# Tuning a minibinder against an ASCH domain protein

The starting design is a helical minibinder of 90 residues, set against an ASCH domain-containing protein from Actinomycetes. All structures and effects on binding described here are computed, and none has been tested in the lab.

Target sequence: MAYQETVVIRVNEVNPSWKQKDWLERGHQWWKASAARIIDCAELFVLDAKDRVMAVARVAGVEKDLDEGRGRISIIYREFTTEHELIGKTIRRPGSRNPVVYLRDIEVID

Starting design: SDEDMEELQALFASFMQLAAEPNLDQEKYERNANGVLEYLVRLGEQGGDYLDEAKRLYANFAQLSPEEQVAELQRMVAIARQDYEEQQRQ

In silico complex, binder last:
Amino acid sequence: MAYQETVVIRVNEVNPSWKQKDWLERGHQWWKASAARIIDCAELFVLDAKDRVMAVARVAGVEKDLDEGRGRISIIYREFTTEHELIGKTIRRPGSRNPVVYLRDIEVID
Amino acid sequence: SDEDMEELQALFASFMQLAAEPNLDQEKYERNANGVLEYLVRLGEQGGDYLDEAKRLYANFAQLSPEEQVAELQRMVAIARQDYEEQQRQ
């Protein structure tokens, strides 16, 4: 099996009333990102502003905003039927101003 | 360009995944197909011999059956890839 990356998107929000569906709706589009890199990811993680995992979904495809040229991507995702074990945990995110990052290994930090 | 070819192949891979799902999401399917078509034209404008054919497929795509849509995108992506590889040898 080839190494797969996880696409990890941080949303600049903290909202205890949002459910995973709300986080996915907020976090899956429209990002300056590579379709080629995202399509090879198995999972999408959506983080809040404190790097807590608020949602996890399967990457099922990509869309491109034709009006934006190559700059903006929507991630087509499918929800899992069971809650991911990492929901609620804080993970280490690389120091980057880009809200979209790609991780091979997810490191939980308490 | 290499980037545009990679994007074409990613969008086509996404299209094929959507087309294979048991419950077809028609809106996402159509947007994905349009993305593939856009990149076929974009690559054709970069010197592809297939540009006129890509434009005709784009104009007529919605009139095709779903089976024809999949077959035509597969064929055109293969043509675009072959043509691109030919260009790289020169």
């Amino acid at each position: 099996m080839a190494y797969q990356e996880t696409v990890v998107i941080r949303v600049n929000e903290v909202n205890p009333s949002w459910k995973q569906k709300d986080w996915l709706e907020r976090g899956h589009q429209w990002w300056k990102a590579s379709a080629a890199r995202i399509i090879d990811c198995a999972e999408l993680f959506v983080l809040d502003a404190k790097d807590r995992v608020m949602a996890v979904a399967r990457v099922a495809g990509v869309e491109k905003d034709l009006d934006e040229g190559r700059g903006r991507i929507s991630i087509i995702y499918r929800e899992f039927t069971t809650e991911h074990e990492l929901i609620g945990k804080t993970i280490r995110r690389p120091g980057s101003r880009n809200p979209v990052v790609y991780l091979r290994d997810i490191e939980v930090i308490d | 360009s290499d980037e545009d070819m990679e994007e074409l192949q990613a969008l086509f891979a996404s299209f094929m995944q959507l087309a294979a799902e048991p419950n077809l999401d028609q809106e996402k399917y159509e947007r994905n197909a349009n993305g593939v078509l856009e990149y076929l034209v974009r690559l054709g404008e970069q010197g592809g011999d297939y540009l006129d054919e890509a434009k005709r497929l784009y104009a007529n795509f919605a009139q095709l059956s779903p089976e024809e849509q999949v077959a035509e995108l597969q064929r055109m992506v293969a043509i675009a890839r072959q043509d691109y590889e030919e260009q790289q040898r020169q």

The binder's first two helices lie across the target strand running from Gly61 to Lys64. On helix 1, Glu7 and Ala10 meet a target helix at Ala35 and Ala36, while Leu18 rests on target Ile76. On helix 2, Arg31 pairs with target Glu63, and Glu38 reaches Leu66 in a target loop. Binder Ser14 and Asn32, one from each helix, hydrogen-bond to the backbone of target Val62.

## Acidic side chains facing target Lys64 and Leu66

The first variant, E7D, far outperforms the starting design in silico. Binder Glu7 divides its contacts between a salt bridge to target Lys64 and hydrogen bonds to the backbone of Ala35 and Ala36. The shorter Asp7 gives up those backbone bonds but keeps the salt bridge and lies against the lysine. Binder Leu11 and Arg31 also gain packing with target Glu63, as does binder Tyr39 with target Leu66, suggesting that the shorter acid lets both helices settle better. This variant becomes the baseline, on which further substitutions are made.

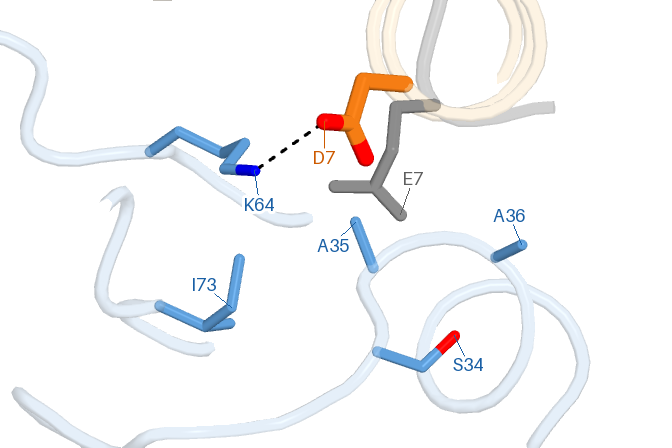
E7D, with the old side chain in gray, the new one in orange, and target residues including Ala35, Ala36 and Lys64 in blue. Throughout, dashed lines are the polar contacts of just the one model drawn; the discussion ignores those that don't recur across predictions.

On helix 2, E38M is predicted to be very damaging. Binder Glu38 leans on target Leu66, and methionine might seem a natural partner for a leucine, yet the variant has no reliable modeled placement. That contact alone does not explain the loss; the missing charge may matter.

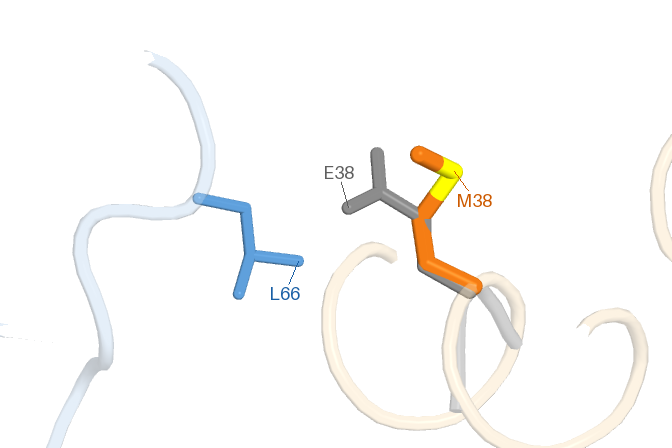
E38M laid onto the baseline pose, beside target Leu66.

The pair A10W and E38Y is strongly disfavored by the calculation. In the baseline, binder Ala10 fits against target Ala35 and Ala36, and Glu38 against target Leu66. With both made aromatic, no convincing complex emerges. Tryptophan could crowd the target helix and tyrosine removes an acid, but their effects cannot be separated.

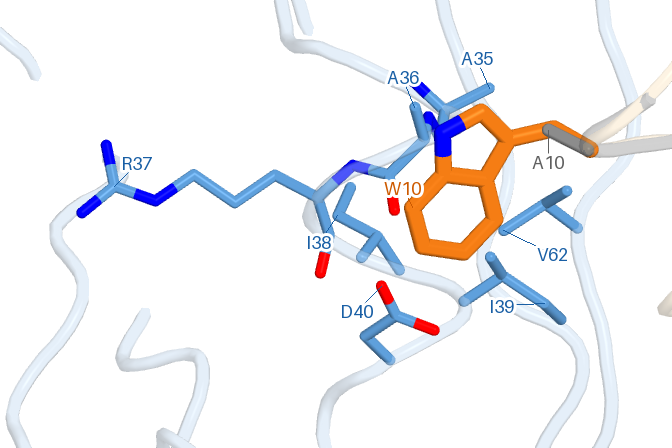
A10W laid onto the baseline pose, near target Ala35, Ala36, Ile39 and Val62.

Combining D7E with Y39F gives a variant that underperforms badly in silico. Binder Phe39 still touches target Leu66, as tyrosine does. Glu7 returns to the backbone of target Ala35 and Ala36, and binder Leu11 and Arg31 lose their packing with target Glu63. This largely undoes the changes seen with E7D, making the longer acid the likelier cause, though Y39F may contribute.

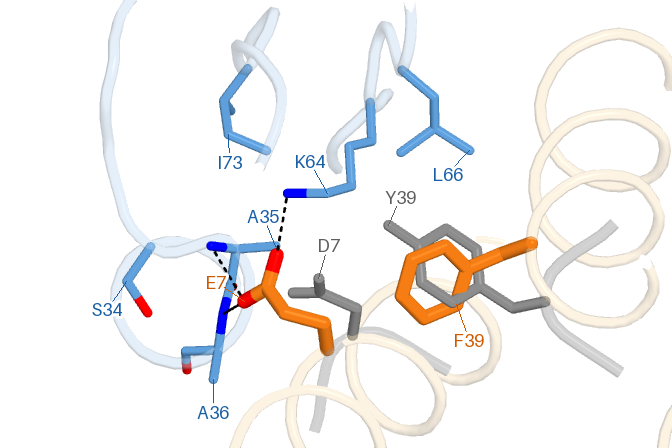
D7E and Y39F, with target Ala35, Ala36, Lys64 and Leu66.

Together, D25P and E38D are predicted to be tolerated, roughly matching the baseline, and are not carried forward. Proline in the binder's loop removes a salt bridge to target Arg78, and Asp38 no longer holds target Leu66. Meanwhile, binder Ser14 and Gln17 gain contact with target Ile39, which may compensate. Set beside the methionine result, this suggests that an acid at position 38 matters more than touching the leucine.

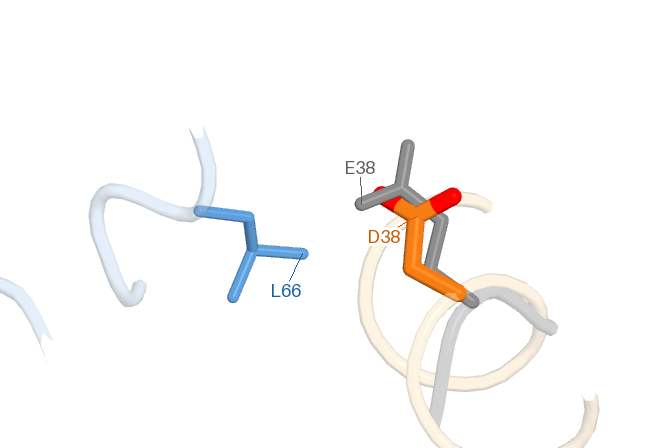
E38D beside target Leu66.

## Along the helices and the target strand

L18V with L51S is predicted to be very harmful. Binder Leu18 rests on target Ile76, whereas the shorter valine only grazes Ile76 and Ala60, and contacts shift elsewhere along the strand. Position 51, on binder helix 3, has no lasting target contact as either leucine or serine. The cost could come from poorer reach at 18, a less stable binder fold with Ser51, or both.

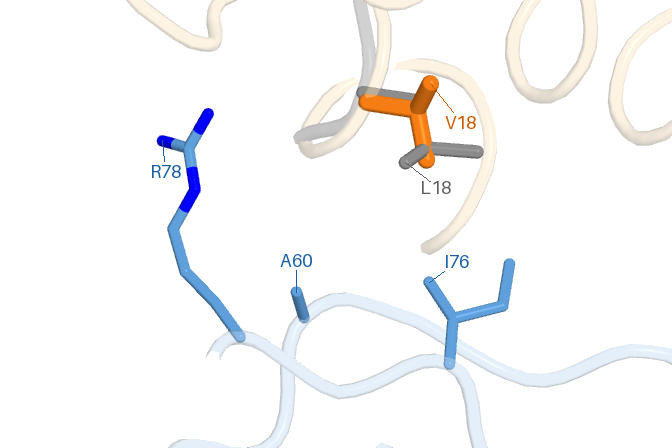
L18V with target Ala60, Ile76 and Arg78.

The calculation strongly disfavors A10E combined with Q17S. The binder adopts a different pose, in which Glu10 forms a salt bridge with target Lys64, the baseline partner of binder Asp7. Ser17 hydrogen-bonds to the backbone of target Val62, whereas Gln17 only skims the surface. These contacts look reasonable individually, but they apparently belong to a poorer overall arrangement.

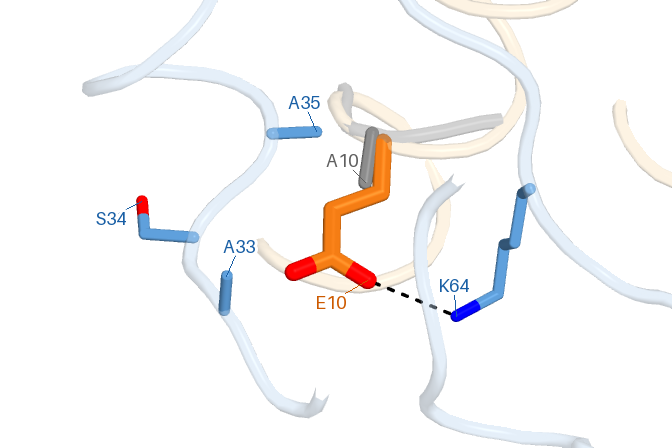
A10E, with the old binder laid onto the new pose, near target Ser34, Ala35 and Lys64.

E38V underperforms the baseline by a wide margin in silico. The contact between binder Glu38 and target Leu66 gives way to a complex that cannot be modeled with confidence. Valine suits helices poorly, but the feature it shares with methionine and tyrosine here is the loss of the acid.

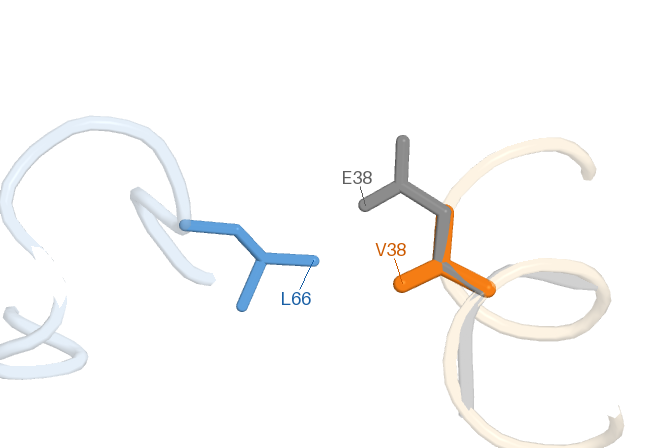
E38V laid onto the baseline pose, next to target Leu66.

On helix 1, A10K and L18G together are predicted to be severely damaging. The binder finds no dependable position on the target. Lysine puts a long, charged chain where alanine meets target Ala35 and Ala36, while glycine removes the side chain covering target Ile76 and tends to loosen helices. Either could be responsible.

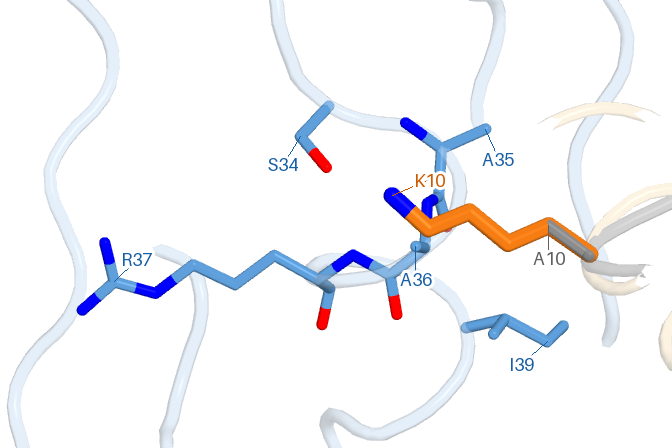
A10K laid onto the baseline pose, with target Ala35, Ala36, Arg37 and Ile39.

R31L is heavily disfavored by the calculation. Binder Arg31 both lies against target Glu63 and forms a salt bridge with it. Leucine offers nonpolar bulk but no partner for that carboxylate, and the binder's placement becomes uncertain. The charge pair therefore looks like an important anchor for helix 2.

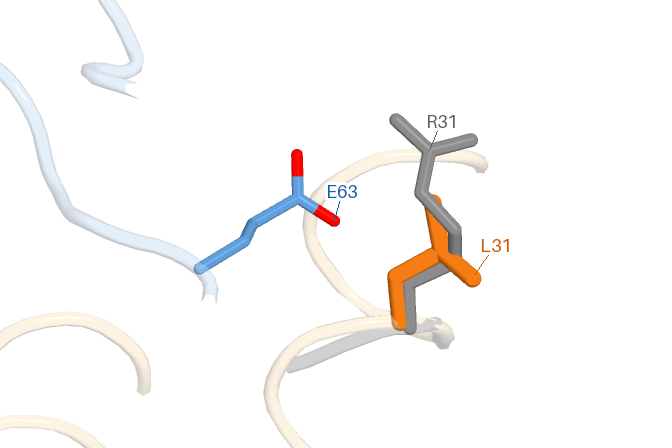
R31L laid onto the baseline pose, facing target Glu63.

## Around target Ile39 and Ile76

The combination of Q17R and K28A is predicted to be highly advantageous. Where binder Gln17 only brushes the target, Arg17 lies along target Ile39 and hydrogen-bonds to its backbone. On helix 2, trimming Lys28 to alanine leaves little of its contact with target Ile76. The arginine's reach is an appealing explanation, but removing the lysine could also help, and neither substitution is tested alone. Both enter the new baseline.

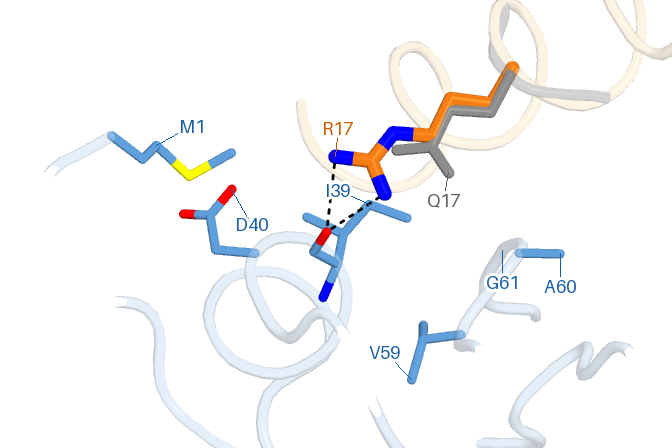
Q17R with target Ile39, Asp40, Val59, Ala60 and Gly61.

Against this baseline, L18Y underperforms sharply in silico. Tyrosine keeps the leucine's contact with target Ile76 and extends to Arg78. However, binder Asp25 loses its salt bridge to that arginine, and binder Asn32 loses its hydrogen bond to target Val62. The larger ring seems to gain surface at the expense of nearby polar contacts.

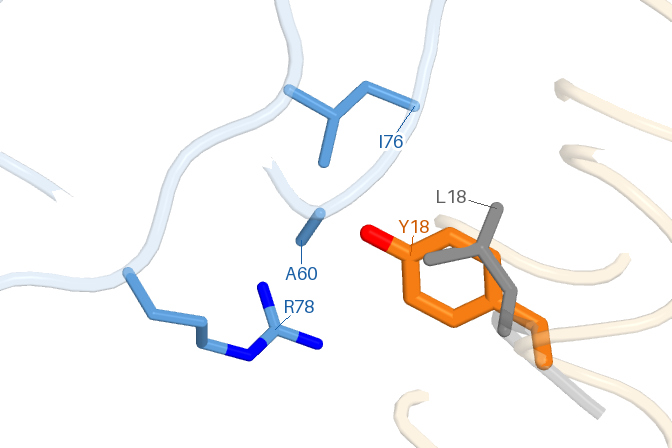
L18Y among target Ala60, Ile76 and Arg78.

R17M is predicted to be harmless, leaving the design about level with the baseline. Methionine loses the hydrogen bond to target Ile39 but still lies against that residue and also touches Ala60. Neither the bond nor the positive charge appears essential, so a long side chain that reaches this patch may be enough. The baseline keeps Arg17.

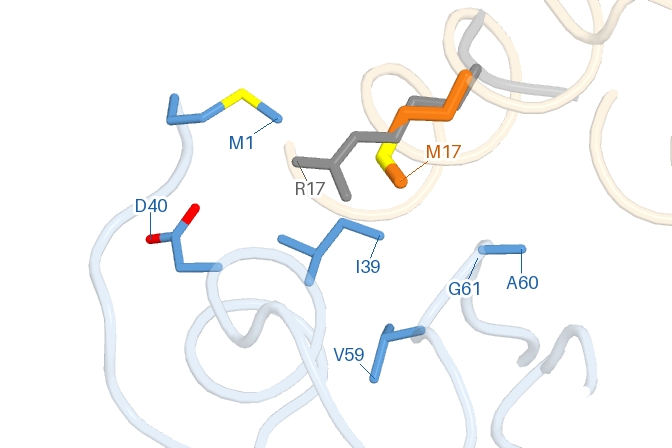
R17M with target Ile39, Val59 and Ala60.

The calculation disfavors N32I. Binder Asn32 hydrogen-bonds to the backbone of target Val62, which an isoleucine side chain cannot do. Ile32 instead touches target Glu63 and Ile76, while binder Arg31 loses its packing with that glutamate. Nonpolar contact seems an incomplete replacement for a bond to the strand's backbone.

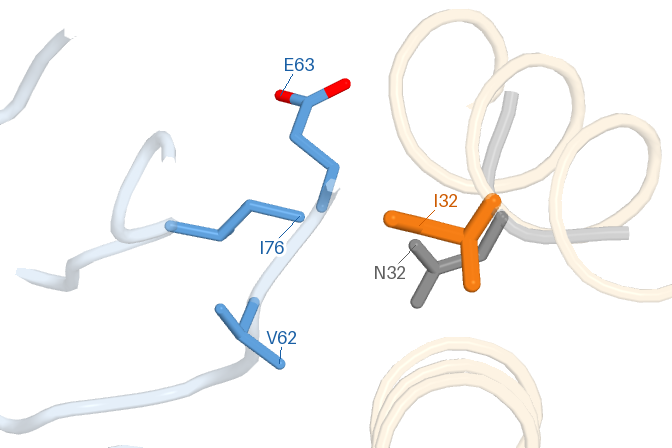
N32I with target Val62, Glu63 and Ile76.

## Where the target strand meets its loop

Y39L is predicted to be helpful, and it joins the baseline. Both tyrosine and leucine at this helix 2 position rest against target Leu66, so the contacts do not explain the gain. Leucine may simply fit more neatly, and it generally favors helices more than tyrosine does.

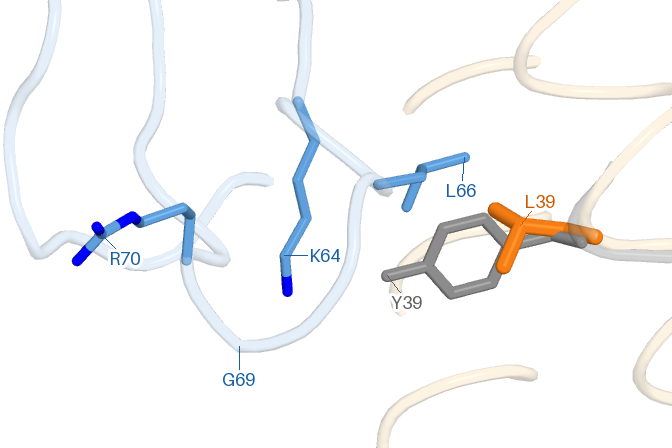
Y39L with target Lys64, Leu66, Gly69 and Arg70.

D7E, now on its own, is predicted to be very harmful. Glutamate keeps both the packing and the salt bridge that binder Asp7 makes with target Lys64, but binder Glu3 loses its own salt bridge to that lysine. The details differ from the earlier comparisons at position 7, yet each suggests that one extra methylene group upsets neighboring contacts.

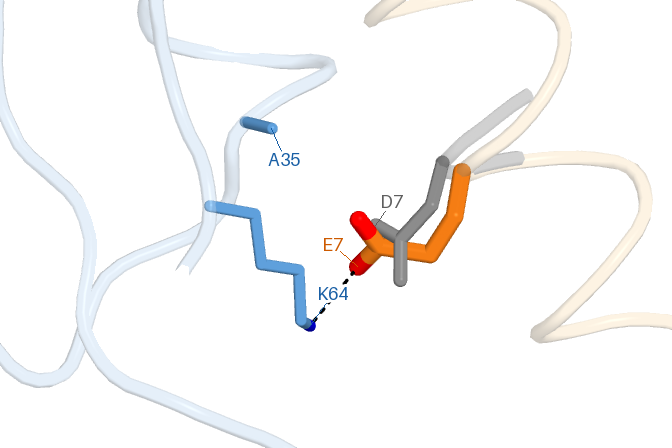
D7E with target Ala35 and Lys64.

## The interface as a whole

The best design overall carries E7D, Q17R, K28A and Y39L. It far outperforms the starting design in silico, and its interface is modeled with confidence.

Final design: SDEDMEDLQALFASFMRLAAEPNLDQEAYERNANGVLELLVRLGEQGGDYLDEAKRLYANFAQLSPEEQVAELQRMVAIARQDYEEQQRQ

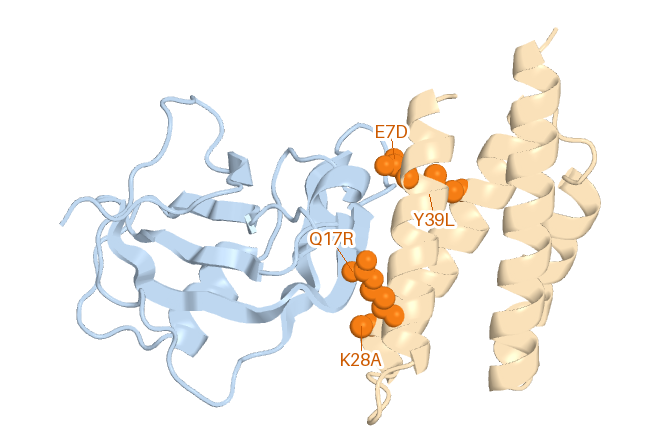
The final complex, with the target in pale blue, the binder in pale orange, and side chains that differ from the start as orange spheres.

The predictions favor a binder that matches the charges and backbone of the target strand. That means a short acid at binder position 7, supported by Glu3, facing target Lys64, and arginine at 31 facing target Glu63. Binder Ser14 and Asn32 supply hydrogen bonds to the backbone of target Val62, while Glu21 and Asp25 pair with target Arg78, although the Asp25 bridge appears dispensable.

Around these polar contacts, size and shape matter. The favored binder has alanine at 10 against the target helix, a long side chain such as arginine or methionine at 17 reaching target Ile39, and leucines at 18 and 39 against target Ile76 and Leu66, respectively. Alanine at 28 belongs to this combination, though its own contribution is unknown.

The calculations argue against lengthening the acid at 7, placing hydrophobic residues at 31 or 32, or enlarging Leu18. Variants with paired substitutions also caution against shrinking Leu18 or enlarging Ala10. Binder position 38 is predicted to do best as an acid, even though its neighbor on the target is a leucine.